# Reshaping an antibody interface against a siphovirus-type tail protein

The starting design was an antibody Fv modelled against the strands and loops of a siphovirus-type tail component C-terminal domain-containing protein from Bacillota. All structures and binding effects described here were predicted by computer, and none was measured.

Target sequence: MRWIEMAQTNEVTVKGTADTAPYITAVIKNEIPYMQLSCRNEVLRIHYNFKKNDVVKIDFDKRKVFINNRLQMETVDLRYADFFKLDPGYNEIKTVPTMQLEVEYTERWL

Starting design: VH: EVQLVQSGAEVKKPGASVKVSCKASGYTFTRSDMHWVRQAPGQGLEWIGGINVVFNEAFYRRKFQGRVTMTADTSTSTVYMELSSLRSEDTAVYYCARPRGGLIFYLDYWGQGTLVTVSS VL: DVQVTQSPSSLSASVGDRVTITCRSSQSRRSRRSKRRLSWYLHKPGKAPQLLIYEASNRASGVPDRFSGSGSGTDFTLTISSLQPEDFATYYCQQPQGTSRTFGQGTKVEIK

This is the structural model for those sequences.
């Protein structure tokens, strides 16, 4: 059974008993030269000349980055290309710069 | 040559605040975060927080949240750490440190340290 | 919060001895890169800390080859193959967390 939880904070409590890859959406609020997401010691960094209201969507399962509905894999910094998974229970996703995320995931019960 | 030069030693009373500076040279200031680490007498190294100078955004260890403020002045290539409501256990040597180039996880360059003494 | 634990907390050794220090992280790791994200530092009284090993096993510039690091995931080791008088110091491992950093408690190495 698939269940999706939407969160607007950097903290997400994952229901289930197995890890799960998130699907993350961010709306850019200011012009920035890169963005970074991390969970524990795993880091994804994306270099792009982001403009206000750009929409970033990241499929962590399929390891794909979309900016304004276009696939933009060349933006991924290969030194920091960790398409991380979330653990069951508490997770904190940190961002640089500070931003709010929408986080979707599939509950996995083993 | 990368250099991190910190302000001099300070003696403070409990309840006061201290502001330590770290002036950077030898690299493009906006290309690297700056971190602060301290060591109290008889204790280990303790990460306090850091600042992303591109976004002017600081990140603090939870223990220090509410008592520490980190700022950057790009015009002088200087980072500041201010610690308020000082207690005797805040007596320590305070270091600024930055990662080397694309090795953002590791602190390769360190300032000389600033002794802050908190005593009544 | 991530816990990073070193062992032993202190040791005494003679010049020429092989010294081994371990570091264990409470956080599991998943990717090839993140499994190796640990560093070692040397700290001598009156001096700034010095990076010795990064990414589990890479020596920083100028670090003698008697220092080596190994490990992956949750368990890491620093080895000094032949202890020298200048190796009297406290050694720290450090695990990064995106924007934050966690140091181990330290291992004091005393030369007999």
């Amino acid at each position: 059974m698939r269940w999706i939880e939407m969160a607007q904070t950097n903290e997400v409590t994952v229901k289930g008993t197995a890890d799960t890859a998130p699907y993350i959406t961010a709306v850019i609020k200011n012009e920035i030269p890169y963005m970074q997401l991390s969970c524990r010691n795993e880091v994804l960094r994306i270099h792009y000349n982001f403009k206000k209201n750009d929409v970033v969507k990241i499929d962590f399962d399929k390891r794909k980055v979309f900016i304004n509905n276009r696939l933009q894999m060349e933006t991924v910094d290969l030194r920091y290309a960790d398409f991380f998974k979330l653990d069951p229970g508490y997770n904190e996703i940190k961002t640089v710069p500070t931003m709010q995320l929408e986080v979707e995931y599939t509950e996995r019960w083993l | 040559e990368v250099q991190l030069v910190q302000s001099g030693a300070e003696v403070k009373k409990p309840g006061a605040s201290v502001k330590v500076s770290c002036k950077a040279s030898g690299y493009t200031f906006t290309r690297s975060d700056m971190h602060w680490v301290r060591q109290a007498p008889g204790q280990g190294l303790e990460w306090i927080g850091g600042i992303n100078v591109v976004f002017n955004e600081a990140f603090y260890r939870r223990k220090f949240q509410g008592r520490v403020t980190m700022t950057a002045d790009t015009s002088t290539s200087t980072v500041y750490m201010e610690l308020s409501s000082l207690r005797s256990e805040d007596t320590a040597v305070y270091y600024c440190a930055r990662p080397r180039g694309g090795l953002i996880f590791y602190l390769d360059y360190w300032g000389q340290g600033t002794l802050v003494t908190v005593s009544s | 919060d991530v816990q990073v634990t070193q062992s032993p907390s202190s040791l005494s050794a003679s010049v020429g001895d092989r010294v081994t220090i371990t570091c264990r992280s409470s956080q599991s790791r998943r990717s090839r890169r993140s499994k190796r994200r640990l560093s070692w530092y040397l700290h001598k009284p009156g001096k700034a800390p010095q990076l010795l090993i990064y990414e589990a096993s890479n020596r920083a510039s100028g670090v003698p080859d008697r220092f080596s690091g190994s490990g992956s995931g949750t368990d890491f080791t620093l080895t000094i193959s032949s202890l020298q008088p200048e190796d009297f110091a406290t050694y720290y491992c450090q695990q990064p967390q995106g924007t934050s950093r966690t140091f181990g408690q330290g291992t004091k190495v005393e030369i007999k």

Residues are numbered sequentially along each chain. In CDR-H2, heavy-chain F55 lay across target I32, P33, Y34, V96 and P97, while heavy-chain E57 engaged target P97 and T98. CDR-H3 gathered around target V43 and Y80. The arginine-rich CDR-L1 faced target R40 to E42 and several aspartates, and CDR-L3 met target R40.

Each candidate was built from the incumbent, the best design at that point, and compared with it.

## The heavy-chain loops and CDR-L3

The first candidate combined heavy-chain E57F with light-chain G98D and came out far behind in the prediction. The glutamate had hydrogen-bonded to the side chain and backbone of target T98, and the glycine had shared a backbone hydrogen bond with target R40. Phenylalanine cannot replace those polar contacts, and aspartate may have strained the loop, but no reliable binding pose emerged to test either idea.

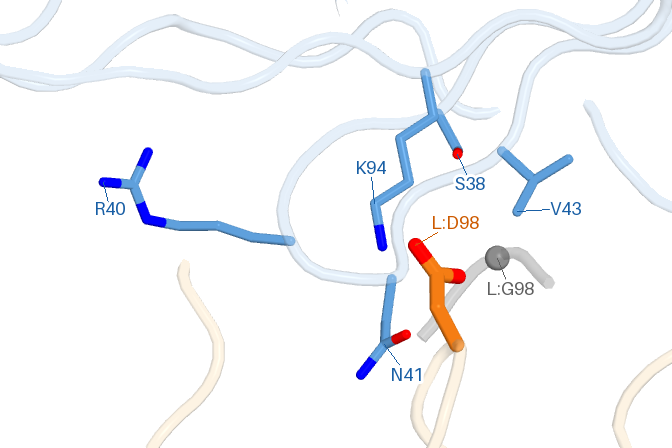
Light-chain G98D near target R40, N41 and K94, with the old residue in gray, the new one in orange and the target in blue. Only one of the repeated predictions is pictured each time, with dashes for its possible hydrogen bonds; the text counts only contacts that most of the models share.

Heavy-chain I104M was computed to be favorable, and this candidate became the incumbent. Isoleucine had rested against target Y80 and bonded to it through the backbone. Methionine kept both interactions and also reached target Q36 and V43, suggesting that a longer, flexible side chain fitted the strand surface better in this design.

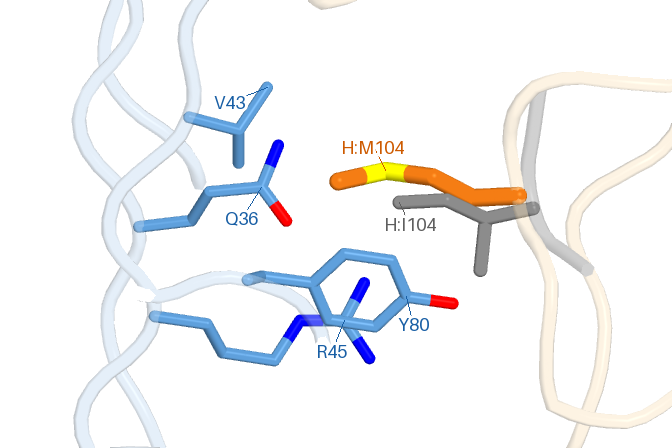
Heavy-chain I104M beside target Q36, V43 and Y80.

Heavy-chain N52D together with heavy-chain M104I was expected to hurt greatly. The asparagine had hydrogen-bonded to target Y34 and touched V96, and the methionine had spanned target Q36, V43 and Y80. The candidate could not be placed with confidence. Since it differed from the starting design only by N52D, a charge beside hydrophobic target V96 was a plausible cause.

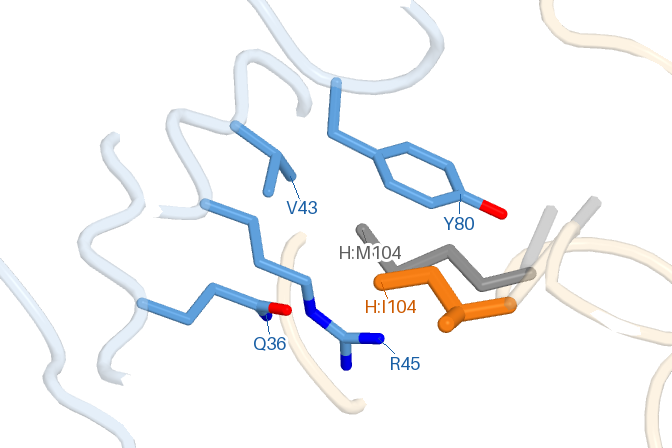
Heavy-chain M104I with target Q36, V43 and Y80.

The light-chain pair P96F and T99L came out far ahead in the prediction, and both were carried forward. Proline had only grazed target N41, whereas phenylalanine packed against N41 and V43. Leucine likewise turned threonine's marginal contact with target K94 and V96 into close packing. Larger nonpolar groups probably filled space over the valines and the hydrocarbon stem of the lysine, although the share due to each substitution was unknown.

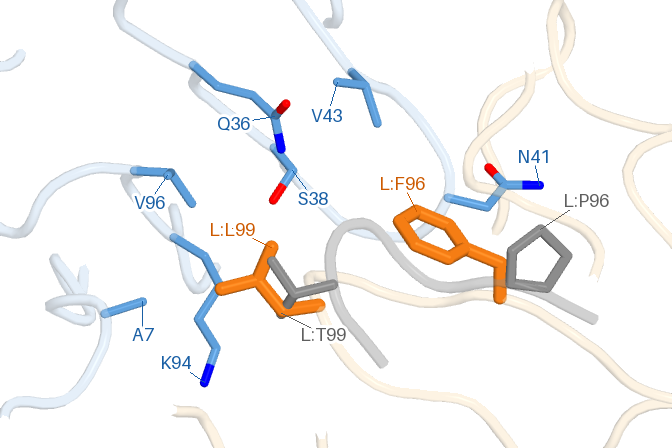
Light-chain P96F and T99L among target N41, V43, K94 and V96.

## CDR-L1 and the aromatic contact in CDR-H2

Light-chain R30K with light-chain R33F was computed to be strongly unfavorable. In the incumbent's model, the first arginine had no stable target partner and the second only brushed target A81 and D82, yet the candidate had no dependable pose. Losing positive charge near an acidic surface may have mattered, but these sparse contacts did not explain so large an effect.

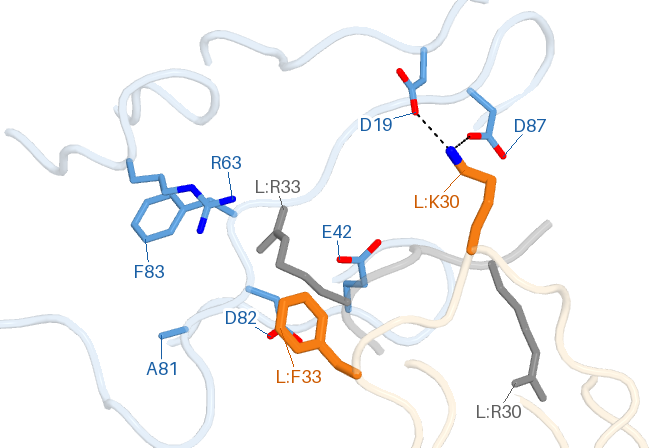
Light-chain R30K and R33F with target D19, A81, D82 and D87.

A candidate carrying heavy-chain F55Y and light-chain L99W fell far behind in the prediction. Tyrosine preserved the phenylalanine's packing and added a hydrogen bond to the backbone of target Y34. Tryptophan kept contact with target V96 but lost K94, while light-chain R29 and R30 gained packing on target N41 and D19, respectively. The bulky indole or the cost of burying a hydroxyl may have outweighed the added contacts.

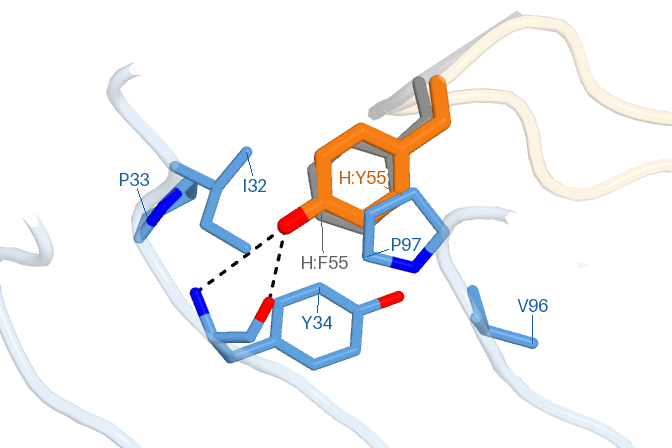
Heavy-chain F55Y against target I32, P33, Y34, V96 and P97.

On its own, light-chain S31G was expected to hurt badly. Serine had hydrogen-bonded to target E42, which glycine scarcely reached, and a salt bridge between light-chain R29 and target D87 also disappeared. Removing the hydroxyl and freeing the backbone probably loosened this stretch of the loop.

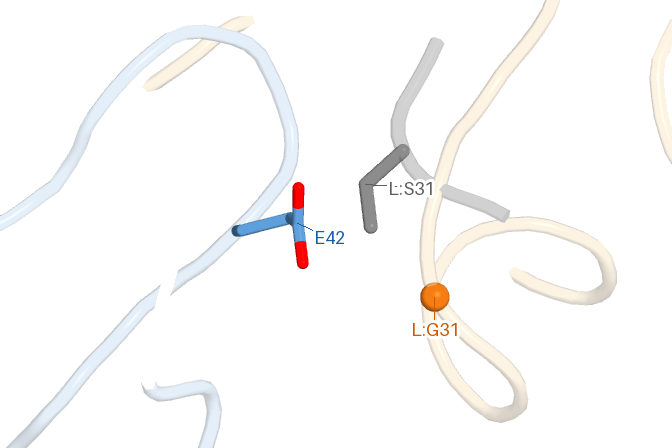
Light-chain S31G near target E42, with the old binder laid onto the new pose.

## Around target Y80 and T98

The reversion heavy-chain M104I came out about level in the prediction, so methionine stayed. Isoleucine packed against target V43 and Y80 but lacked the Q36 contact and the backbone bond to Y80. Meanwhile, light-chain R29 exchanged its salt bridge to target D87 for packing on N41. Methionine's earlier advantage apparently depended on the surrounding design, which now had a different CDR-L3.

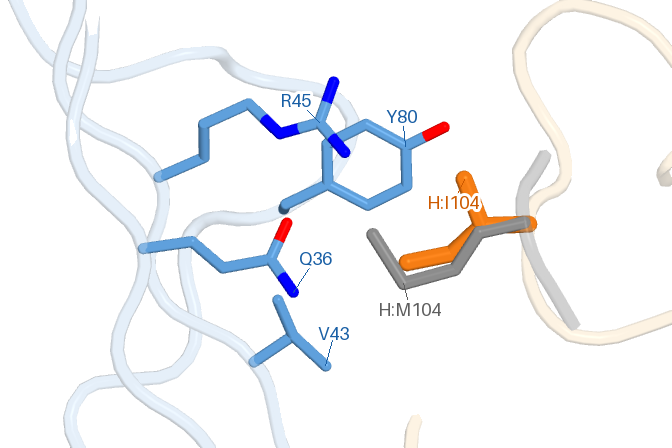
Heavy-chain M104I alongside target Q36, V43, R45 and Y80.

Heavy-chain E57N was computed to be highly unfavorable. Glutamate had lain against target P97 and T98 while hydrogen-bonding to the latter, and with asparagine no trustworthy pose was found. The shorter, neutral amide presumably could not reproduce that arrangement, despite being polar.

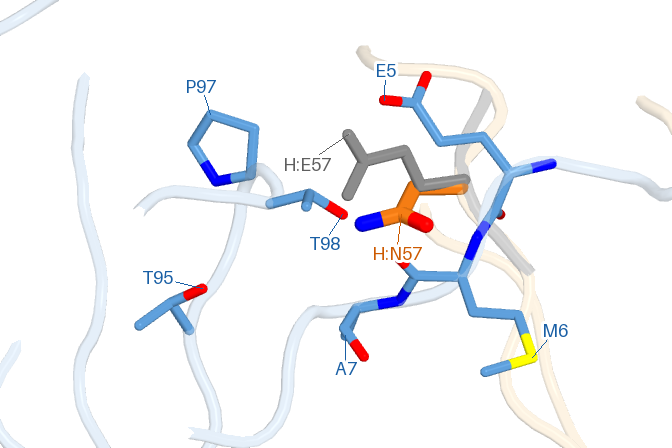
Heavy-chain E57N near target P97 and T98, with the variant laid onto the earlier design's pose.

Combining heavy-chain M104Y with light-chain Q97D was expected to make little difference, and the incumbent remained. Tyrosine retained the contacts with target Q36 and Y80 and added a hydrogen bond to Q36, but left V43. Aspartate gave up most of the glutamine's packing on target R40. Elsewhere, heavy-chain V54 gained contact with target P33, heavy-chain L103 lost its backbone bond to target Y80, and light-chain R29 lost its salt bridge. The gains and losses may have cancelled.

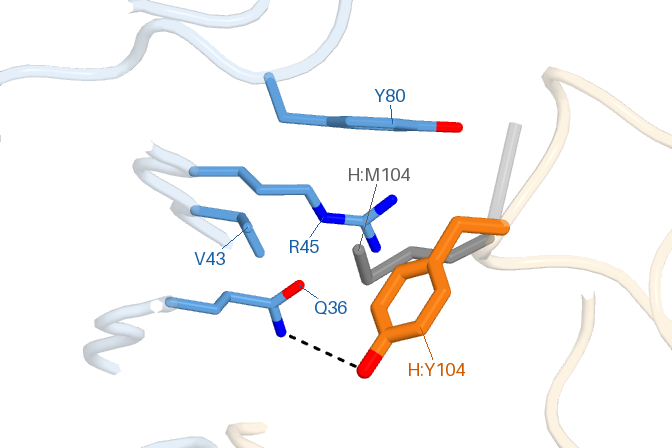
Heavy-chain M104Y with target Q36, V43 and Y80.

Heavy-chain M104P plus light-chain S31G came out behind in the prediction. Of methionine's contacts, proline kept only the packing on target Y80, and both heavy-chain positions 103 and 104 lost their backbone bonds to it. That fits proline's rigid ring and missing amide hydrogen. Glycine again lost the bond to target E42, though the contacts did not explain why the pair fared less badly than S31G alone.

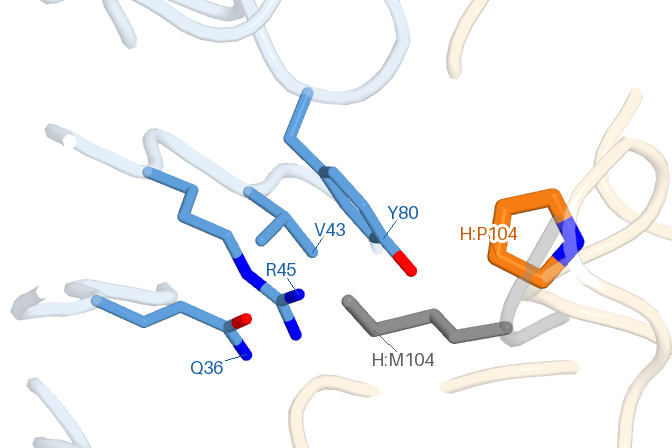
Heavy-chain M104P beside target Q36, V43 and Y80.

## Polar contacts in CDR-H2 and CDR-L1

Heavy-chain E57L with light-chain R29Y was expected to hurt severely. Leucine could not supply the glutamate's hydrogen bonds to target T98, nor tyrosine the arginine's salt bridge to target D87. Either loss might have contributed, and the model gave no convincing placement.

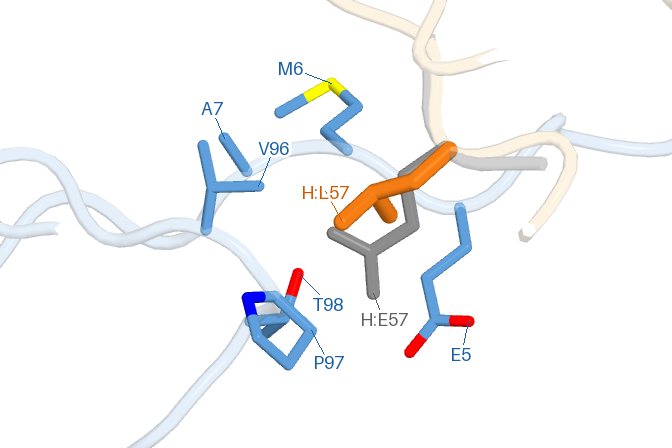
Heavy-chain E57L near target V96, P97 and T98, with the variant superimposed on the earlier design's pose.

The light-chain substitutions R30G and S31M were together computed to be very unfavorable. The arginine had lacked a consistent partner, but the serine had bonded to target E42, a role that methionine fills poorly. The new glycine may also have made the loop floppier, although the pose was too uncertain to tell.

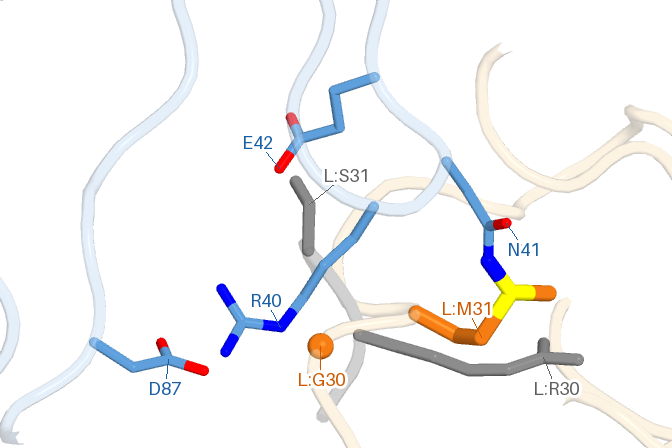
Light-chain R30G and S31M with target R40, N41, E42 and D87.

With heavy-chain E57T, the candidate landed far behind in the prediction. No reliable pose replaced the one in which glutamate met target P97 and T98. Threonine can form hydrogen bonds, but its uncharged hydroxyl sits close to the backbone and probably could not span the gap.

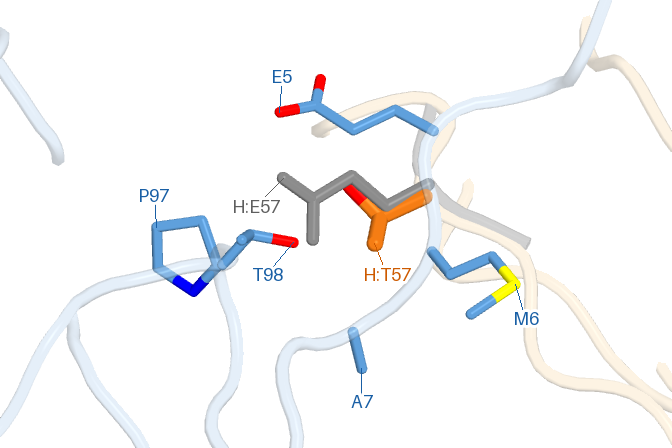
Heavy-chain E57T by target P97 and T98, with the variant placed on the earlier design's pose.

## Around target R40, Y80 and T98

Heavy-chain L103S paired with light-chain Q97N was expected to help, and both entered the incumbent. Serine kept the leucine's backbone bond to target Y80, asparagine made less contact with target R40 than glutamine had, and heavy-chain G102 lost its backbone bond to target Y80. These contacts did not account for the gain. Replacing a leucine that did no packing on the target may have been useful, but neither substitution was tested alone.

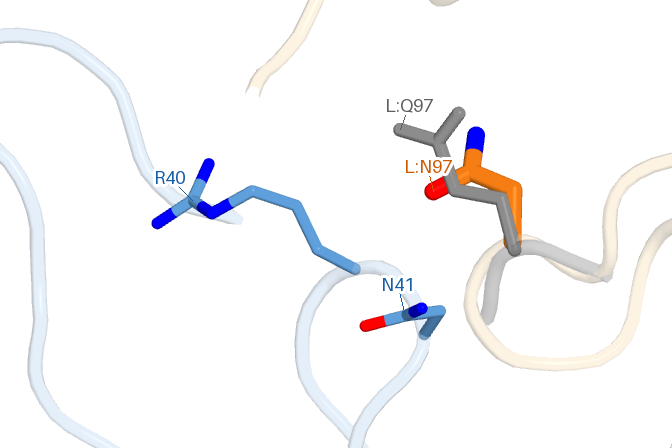
Light-chain Q97N next to target R40 and N41.

Light-chain F96T and N97D together came out far behind in the prediction. Threonine traded the ring's packing on target N41 and V43 for a hydrogen bond to N41. Where asparagine had skimmed target R40, aspartate made a backbone bond to target K94, and light-chain S34 lost its backbone bond to target N41. The new polar contacts may have been poor compensation for aromatic packing, though the added charge could also have contributed.

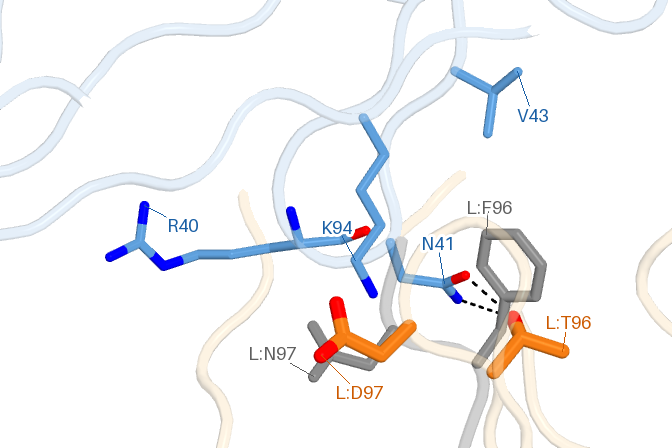
Light-chain F96T and N97D among target R40, N41, V43 and K94.

Heavy-chain E57D was computed to be unfavorable. Aspartate held the bond to the backbone of target T98 but lost the bond to its side chain and the packing on P97 and T98. With the charge unchanged, the likely cost was the reach of one methylene group.

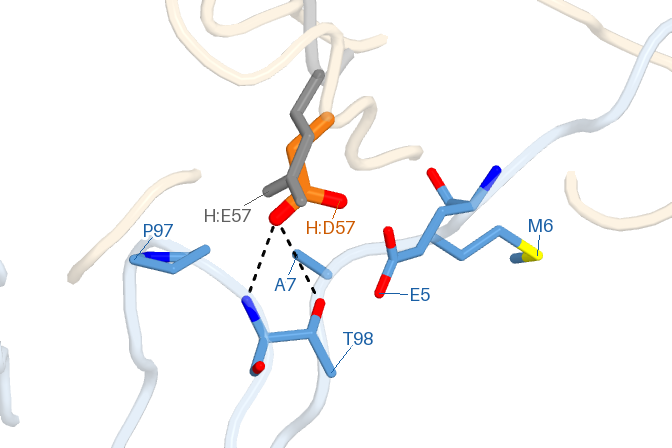
Heavy-chain E57D beside target P97 and T98.

## The interface as a whole

The best design carried heavy-chain L103S and I104M with light-chain P96F, Q97N and T99L. It came out far ahead of the start in the prediction, and its interface was modelled with confidence.

Final design: VH: EVQLVQSGAEVKKPGASVKVSCKASGYTFTRSDMHWVRQAPGQGLEWIGGINVVFNEAFYRRKFQGRVTMTADTSTSTVYMELSSLRSEDTAVYYCARPRGGSMFYLDYWGQGTLVTVSS VL: DVQVTQSPSSLSASVGDRVTITCRSSQSRRSRRSKRRLSWYLHKPGKAPQLLIYEASNRASGVPDRFSGSGSGTDFTLTISSLQPEDFATYYCQQFNGLSRTFGQGTKVEIK

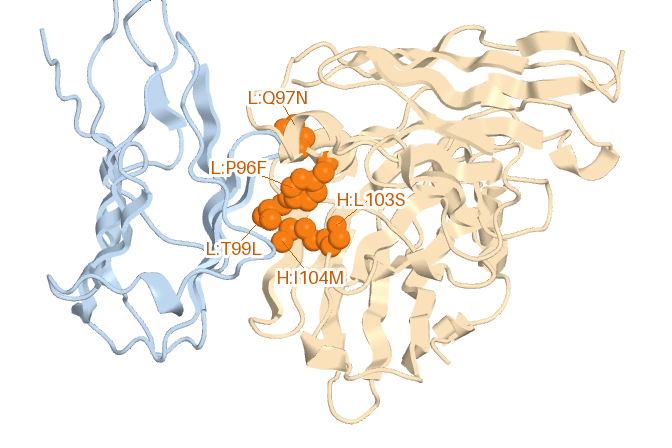
The final complex, with the target in pale blue, the binder in pale orange and side chains that differ from the start as orange spheres.

In the heavy chain, the predictions favored glutamate at position 57, apparently for a carboxylate long enough to engage target T98 fully. They also favored keeping heavy-chain N52 and F55 against the patch around target Y34 and V96. Heavy-chain position 104 was more tolerant: methionine packed over target Q36, V43 and Y80, but isoleucine matched it once CDR-L3 had changed.

In the light chain, the largest predicted gain came from phenylalanine at 96 and leucine at 99 together, covering target N41, V43, K94 and V96. The predictions also favored retaining the CDR-L1 arginines near the target's acidic residues, and serine at light-chain 31, although its bond to target E42 did not persist in the final model.

The clearest things to avoid were a shorter or neutral residue at heavy-chain 57, aspartate at heavy-chain 52 and glycine at light-chain 31. Evidence against proline at heavy-chain 104, threonine at light-chain 96 and tryptophan at light-chain 99 came only from paired substitutions. Overall, the predictions favored adding nonpolar packing over the target's strands while preserving these polar anchors.